# Designing a minibinder against deoxycytidylate deaminase

The target is deoxycytidylate deaminase from Methylobacterium.

Target sequence: MTYSQKWDLRFLEMADMVAGWSKDPSSKVGAVLVRPDRTLASVGFNGFPRGLNDAAELYADRDYKIATVRHAEENAIGFAKDQSLEGHTLYVSGLPPCCSCASEIIQSGIARVVARHNMVPVRWVRNMSWAIDNMLAKGIVVDTYDGHTGTWHEITRPADLWLEAVEGSDPAAQACACAA

Starting binder: RRPLSAEEQREADEVLAAIRELAENSSEEEFIRRAAEILADLILRLRREAGGDDYSDDDDRRLQRLLRALAAEFGVDKVERLLAEAFGILERAQ

Modelled complex:
Amino acid sequence: MTYSQKWDLRFLEMADMVAGWSKDPSSKVGAVLVRPDRTLASVGFNGFPRGLNDAAELYADRDYKIATVRHAEENAIGFAKDQSLEGHTLYVSGLPPCCSCASEIIQSGIARVVARHNMVPVRWVRNMSWAIDNMLAKGIVVDTYDGHTGTWHEITRPADLWLEAVEGSDPAAQACACAA
Amino acid sequence: RRPLSAEEQREADEVLAAIRELAENSSEEEFIRRAAEILADLILRLRREAGGDDYSDDDDRRLQRLLRALAAEFGVDKVERLLAEAFGILERAQ
Repeated sequence: MTYSQKWDLRFLEMADMVAGWSKDPSSKVGAVLVRPDRTLASVGFNGFPRGLNDAAELYADRDYKIATVRHAEENAIGFAKDQSLEGHTLYVSGLPPCCSCASEIIQSGIARVVARHNMVPVRWVRNMSWAIDNMLAKGIVVDTYDGHTGTWHEITRPADLWLEAVEGSDPAAQACACAA
Repeated sequence: RRPLSAEEQREADEVLAAIRELAENSSEEEFIRRAAEILADLILRLRREAGGDDYSDDDDRRLQRLLRALAAEFGVDKVERLLAEAFGILERAQ
């Protein structure tokens, strides 16, 4: 077995727990960065940069939030202390990363992304398709877990996710995919 | 946010019916191009109704249902091509 599905589920569940730490009331995303030996390198959740005012009313100001919030992926990568992220796996509690986060993932040397298999809102299909295409073009493995069916999917093209996912994904949770 | 209105639902059904009729009367390449125009026009109308910003989550759900219905009928590959062409149209229209 190339990867351990048991450990992948454990780290996805950890990403879910980390997501719960987000102060964003409408979009909570967690990310867990794991070394090749399955030790924990870092965690991150979406939120305003550390040290800034994080009052609830700023999260309710949609324009300010979209402009200011950092994605869980960005925080997990940015908080890692490792000299190199080569060979690391990034676990994300929601959909695969947006194109901006994908670019950061590519530049970091991360080898694999594990996310959830859910319907992608149509408004984000193009961005996420670019993200998936770019990661795959650089040899990054993208795997997704469908918690509704209990199945794993290796993403080999964007349509494997956005067209074949089980209906019932929460578009409100994905509304901050680019901002989370 | 309220469910899709009966009017919005009928519009989605009319779009699907138009695409079906187009499939009966067109080559595959003409079908992709013409169906993409229909989808792009729908998206542009939804954007205009929202004031030029992005359309609502309920409208997105309607679009998702339409794309899944098209994929069930015409296959994933055709819908992927159709949507890529529609996004190209939308980019040129801005």

Every structure and binding outcome here comes from computation, not from experimental measurement.

## 1. S56->G + D57->L

The backbone of binder S56 hydrogen-bonds to target R123, and binder D57 forms a salt bridge with the same arginine. What does S56->G + D57->L do to the predicted interaction?

It loosens it, and the binder can no longer be placed reliably. Leucine cannot pair with arginine's charge and glycine may make the loop floppier, so either could be responsible. The starting design remains the running best.

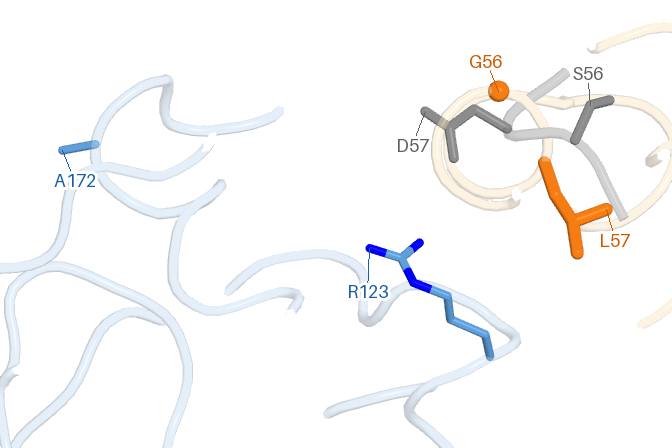
S56->G + D57->L with target R123 and A172; in close-ups, old side chains are gray, new ones orange and target residues blue. Only one of the repeated predictions is pictured each time, with dashes for its possible hydrogen bonds; only those that persist from model to model count as bonds in the text.

## 2. E80->K

Binder E80 pairs with target R157 and rests against A159 and W162. Is this binder improved by E80->K?

It appears not; predicted binding worsens, and the pose becomes uncertain. Lysine puts a positive charge where an acid faced an arginine, probably trading attraction for repulsion. E80 stays.

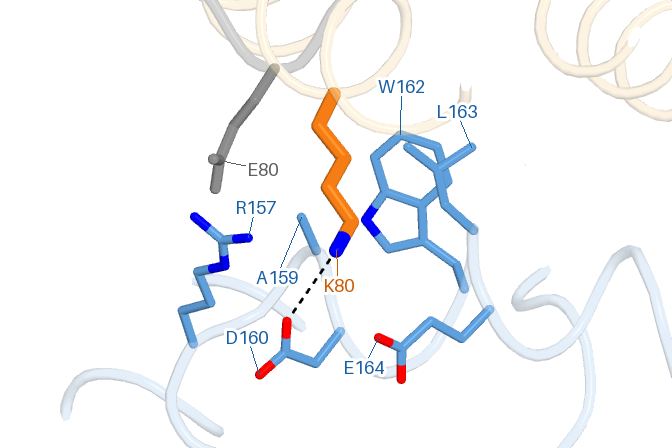
E80->K among target R157, A159, D160, W162, L163 and E164.

## 3. D54->E

Binder D54, in a loop, lies against target R123 and forms a salt bridge with it. Is predicted binding gained or reduced with D54->E?

Neither; it is about the same. Glutamate makes the same contacts, suggesting that the loop can accommodate a longer acid. The running best keeps D54.

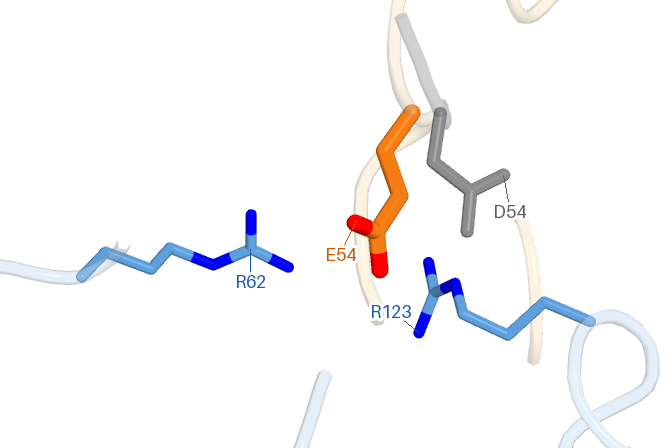
D54->E with target R62 and R123.

## 4. L63->M + E80->P + F87->K

Binder L63 touches target V122, E80 meets target R157, A159 and W162, and F87 leans on target R126. If we make L63->M + E80->P + F87->K, do we lose predicted affinity?

Yes, it falls sharply, and no dependable pose emerges. Proline may distort the binder's fourth helix, and lysine may be repelled by target R126, but the mutations cannot be judged separately. None is kept.

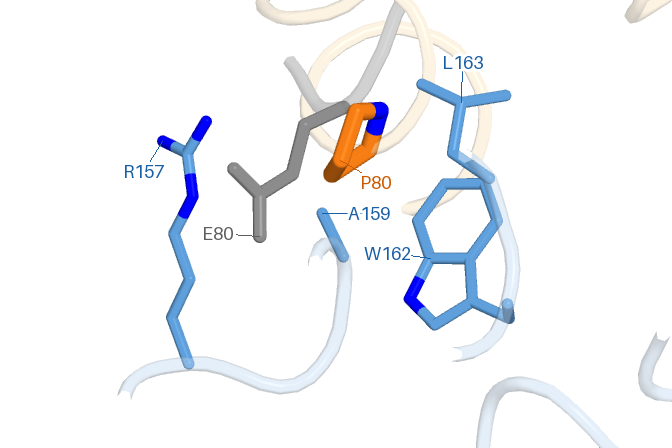
E80->P with target R157, A159, W162 and L163, the variant overlaid on the earlier design's pose.

## 5. L67->W + R68->K + F87->I

Binder L67 contacts target V122, and F87 contacts target R126. Binder R68 lies along target M119 and E167 and hydrogen-bonds to the backbone of A165. Consider L67->W + R68->K + F87->I. Does it raise, lower or preserve predicted binding?

It lowers it greatly, leaving the binder's placement in doubt. Tryptophan may be too bulky, lysine may miss the hydrogen bond, and isoleucine lacks a flat ring to lay against arginine. All are discarded.

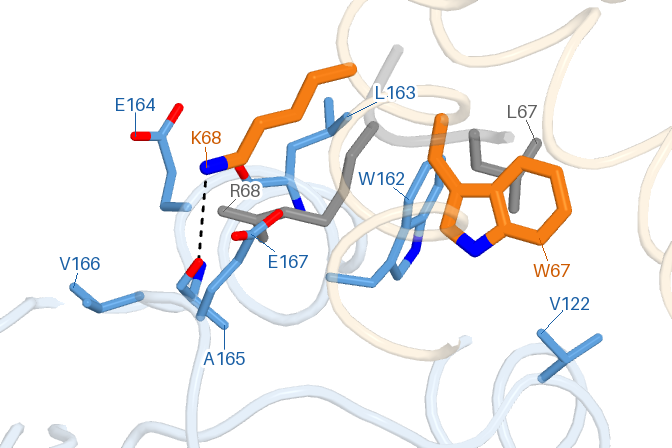
L67->W + R68->K with target V122 and the stretch from W162 to E167.

## 6. A84->F

Binder A84, on the fourth helix, has no consistent contact with the target. So if I introduce A84->F, does predicted binding go down?

No, it goes up. The ring reaches target R126 and S129, apparently filling space that alanine is too small to occupy. This design becomes the running best.

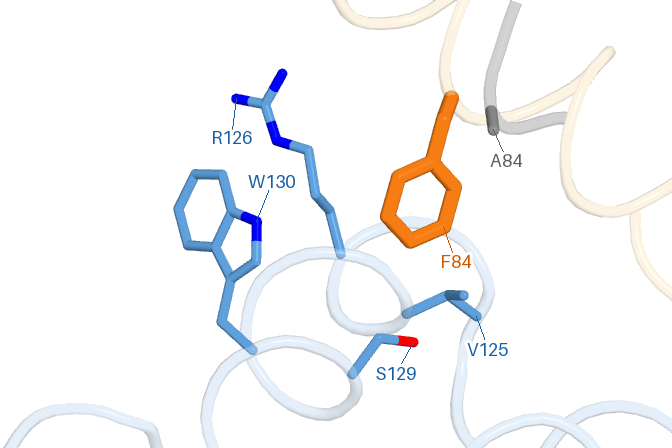
A84->F with target V125, R126, S129 and W130.

## 7. R1->E + L63->F + Q64->R

Binder R1 forms a salt bridge with target E167, while L63 and Q64 start out against target V122, with Q64 also touching M119. What does R1->E + L63->F + Q64->R do to the predicted interaction?

It loosens it severely, and the complex cannot be modelled with confidence. The first mutation reverses a paired charge, and the others bring bulk and charge to a nonpolar patch. Any could contribute, and none carries forward.

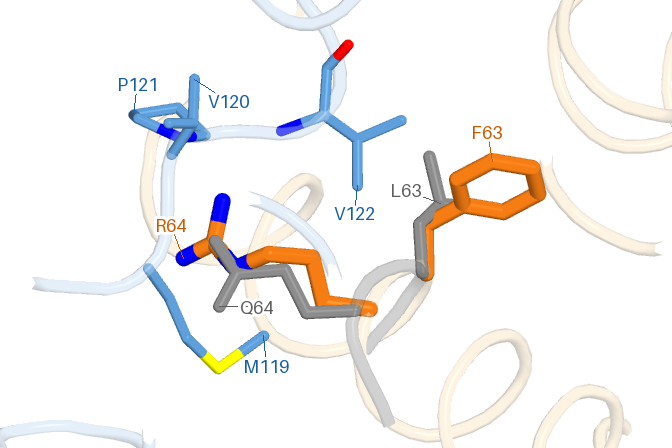
L63->F + Q64->R with target M119, V120, P121 and V122, the variant overlaid on the earlier design's pose.

## 8. A71->F

Binder A71 sits against target L163. Is this binder improved by A71->F?

It appears not; predicted binding weakens. The ring meets target W162 instead, while binder E80 leaves W162 and settles against A159, hydrogen-bonding to its backbone. A large side chain seems to disturb a spot that alanine already fits, so A71 stays.

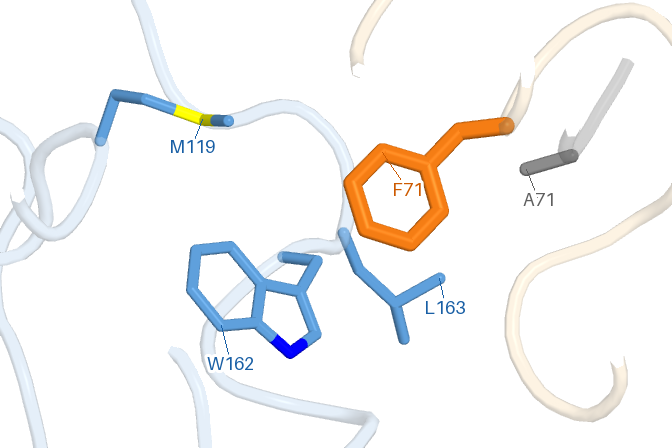
A71->F with target M119, W162 and L163.

## 9. L83->Y + E91->G

Binder L83 nestles against target V125 and W162, and E91 forms a salt bridge with target R126. Is predicted binding gained or reduced with L83->Y + E91->G?

Neither; it is essentially unchanged. Tyrosine keeps leucine's contacts and also reaches target V122 and R126, hydrogen-bonding to their backbones. Glycine gives up the salt bridge, and binder F87 loses touch with target V122. Gains and losses may cancel, and neither mutation is adopted.

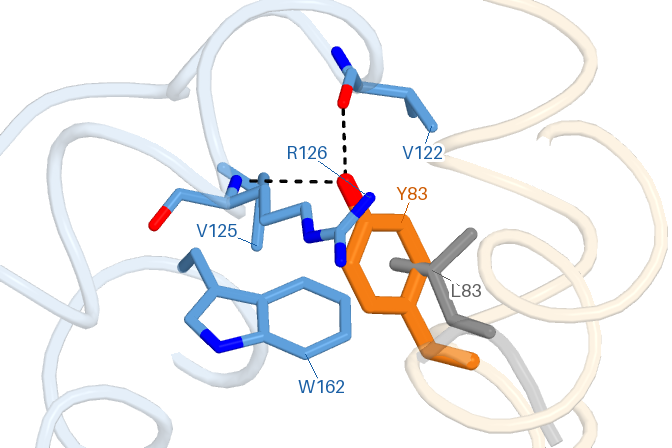
L83->Y with target V122, V125, R126 and W162.

## 10. E80->H

In the running best, binder E80 rests on target W162, without its original salt bridge. If we make E80->H, do we lose predicted affinity?

No, we gain it. Histidine hydrogen-bonds to target S129 and fits against P158, A159 and W162, so a compact polar ring seems to suit this recess. Elsewhere, binder D58 engages target P121, V122 and R123, while binder Y55 and S56 lose contacts with R123. H80 joins F84 in the running best.

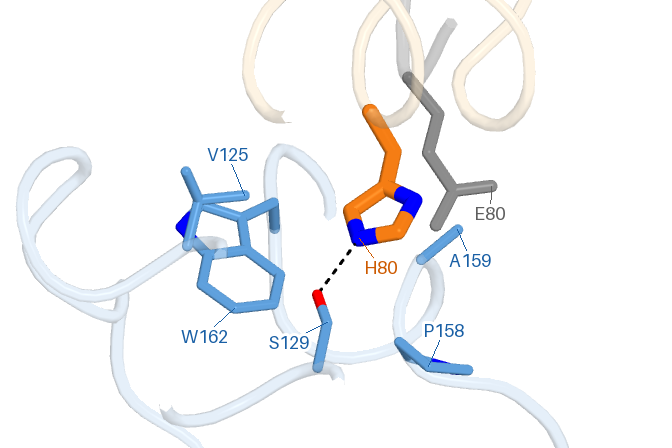
E80->H with target V125, S129, P158, A159 and W162.

## 11. H80->D + F84->D

Binder H80 bonds to target S129 and touches P158, A159 and W162. Binder F84 covers target R126, S129 and W130, its backbone hydrogen-bonding to R126. Consider H80->D + F84->D. Does it raise, lower or preserve predicted binding?

It lowers it, and the pose shifts. D80 retains only target A159 and W162, D84 makes no lasting contact, and binder D54 and Y55 replace D58 at target R123. Short acids probably cannot cover the surface the rings did. Both rings stay.

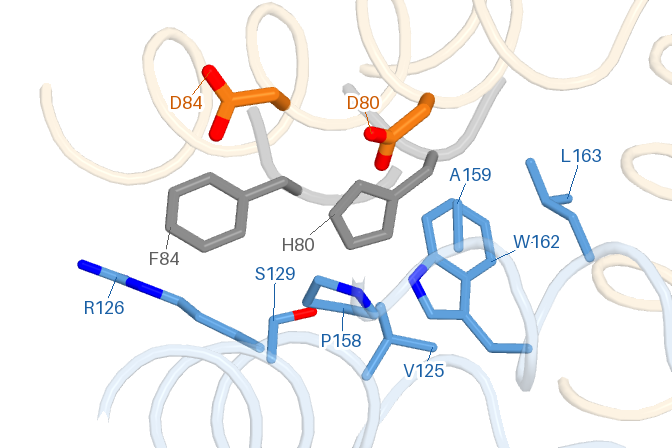
H80->D + F84->D with target V125, R126, S129, P158, A159, W162 and L163.

## 12. R1->M + V79->T + F87->R

Binder R1 pairs with target E167, V79 touches target L163, and F87 spans target V122, R123, V125 and R126. So if I introduce R1->M + V79->T + F87->R, does predicted binding go down?

Yes, it drops. M1 and T79 make no persistent contact, R87 loses target V122, and binder D58 also disengages. An arginine beside the target's arginines is a plausible cost, though it is not tested alone. The running best stands.

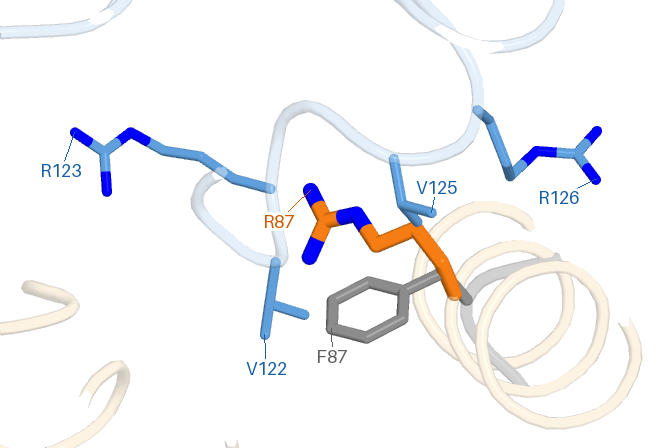
F87->R with target V122, R123, V125 and R126.

## 13. D58->E + L67->M + G88->N

Binder D58 touches target P121 and V122, bonds to the V122 backbone and pairs with R123. Binder L67 only grazes target V122 and L163, as G88 does target R126. What does D58->E + L67->M + G88->N do to the predicted interaction?

It tightens it. N88 hydrogen-bonds to target R126, M67 brushes target M119 and V122, and E58 has no stable contact. Binder D54 and Y55 regain their hold on target R123. That hold and the asparagine's bond may outweigh the losses, but no single mutation can be credited. All enter the running best.

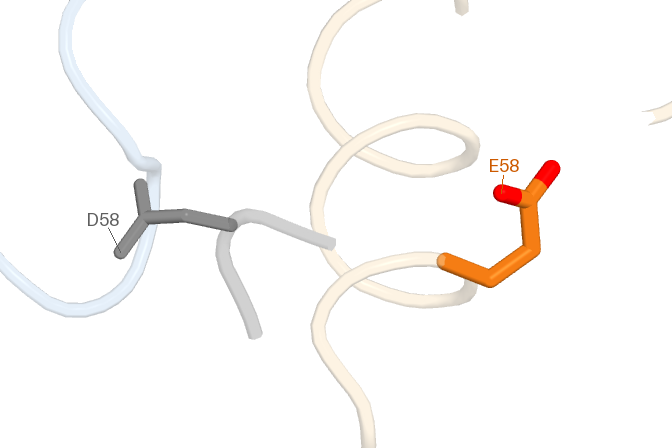
D58->E, with the old binder overlaid on the new pose and no target residue near enough to draw.

## 14. F87->L

Binder F87 lies across target V122, R123, V125 and R126. Is this binder improved by F87->L?

It appears not; predicted binding declines. Leucine reaches only target R126. Being hydrophobic is apparently not enough here, and the ring's breadth probably matters. F87 stays.

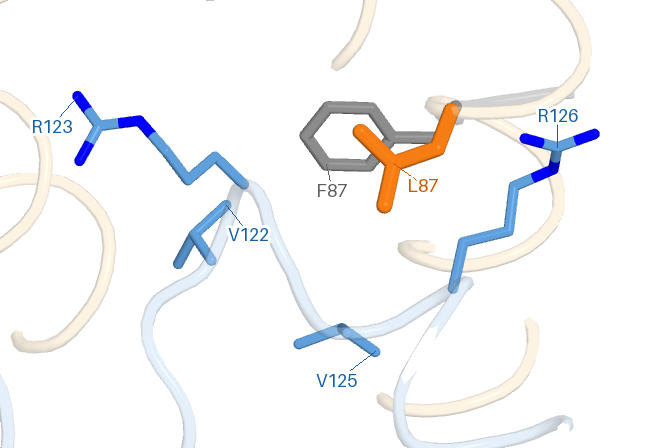
F87->L with target V122, R123, V125 and R126.

## 15. R1->K

Binder R1 no longer holds a consistent contact with the target. Is predicted binding gained or reduced with R1->K?

Neither; it holds about level. Lysine finds no regular partner either, as might be expected of a like-for-like swap at a loose chain end. The running best is unchanged.

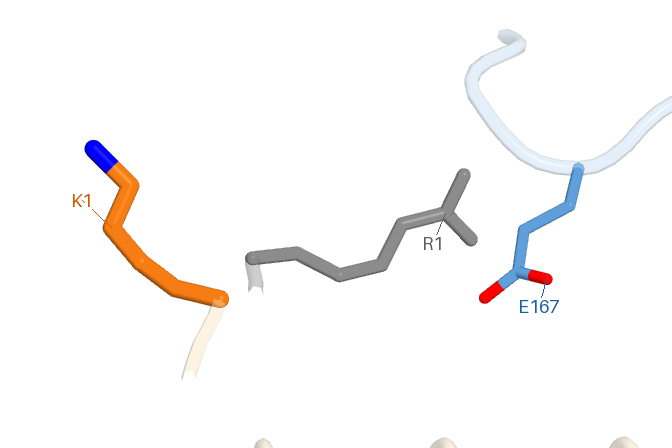
R1->K with target E167.

## 16. R1->S + D77->Y

Binder R1 is still unengaged, while D77 forms a salt bridge with target R157. If we make R1->S + D77->Y, do we lose predicted affinity?

No, we gain it. Tyrosine lies against target R157 and A159 and hydrogen-bonds to D160, while S1 stays unengaged. The contacts point to the tyrosine, whose ring and hydroxyl may offer more than the lost charge pair, though it is not tested alone. Both mutations enter the running best.

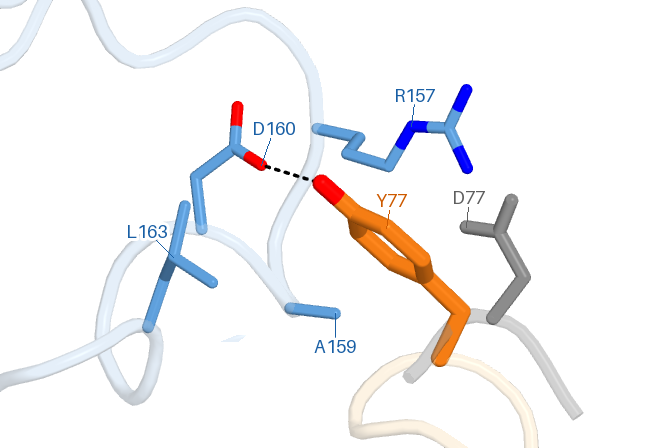
D77->Y with target R157, A159, D160 and L163.

## 17. L63->K + E91->K

Binder L63 presses against target V122, and E91 lies along target R126. Consider L63->K + E91->K. Does it raise, lower or preserve predicted binding?

It lowers it markedly. Each lysine touches the same partner as before, but the pose shifts and binder D54 and Y55 lose their salt bridge and hydrogen bonds to target R123. Positive charge is probably unwelcome beside both a valine and an arginine. Neither mutation is kept.

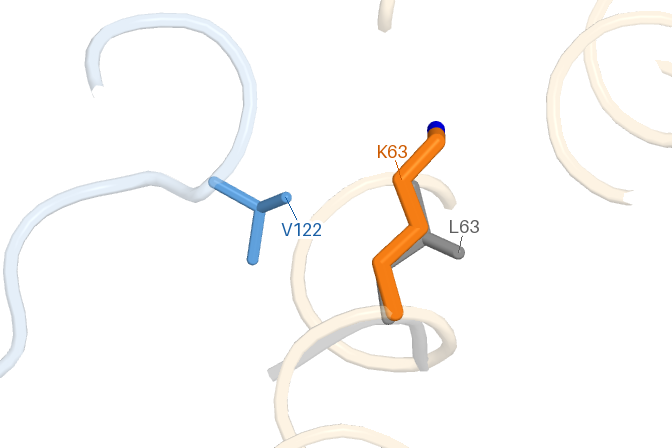
L63->K with target V122.

## What the predictions favor for this target

The best overall is design 16, which has a confidently modelled interface and is predicted to bind far better than the start. It carries R1->S + D58->E + L67->M + D77->Y + E80->H + A84->F + G88->N.

Final binder: SRPLSAEEQREADEVLAAIRELAENSSEEEFIRRAAEILADLILRLRREAGGDDYSDEDDRRLQRLMRALAAEFGVYKVHRLLFEAFNILERAQ

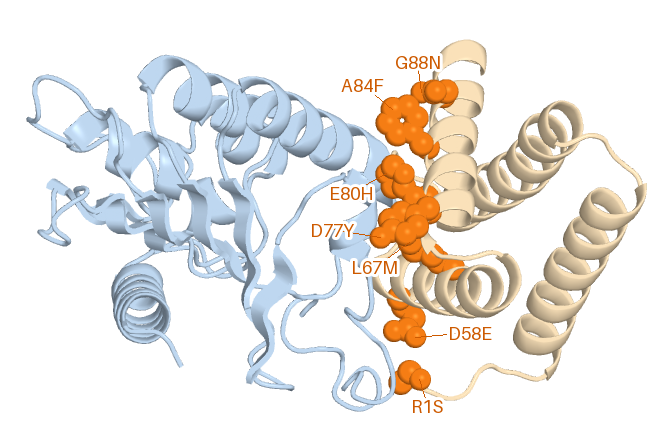
The whole final complex, with the target pale blue, the binder pale orange and side chains that differ from the start as orange spheres.

The predictions favor rings along the binder's fourth helix. Y77 meets target R157, A159 and D160; H80 bonds to target S129 beside W162; F84 covers target R126, S129 and W130; and F87 spans target V122, R123, V125 and R126. The evidence is firmest at binder positions 80, 84 and 87, each tested alone.

Around target R123, they favor acids and backbone hydrogen bonds, supplied by binder D54, Y55, S56, D57 and D60, with glutamate serving about equally at 54. Target V122, V125, W162 and L163 are met by nonpolar side chains, including binder L63, M67, V76 and L83. Every design replacing L63 fares far worse in the predictions, though always alongside other mutations.

The predictions argue against positive charge facing the target's arginines, proline at binder position 80, short acids in place of H80 and F84, and giving up the ring at 87. Aromatic bulk appears to help where there is room, as at binder position 84, but position 71 is better left small.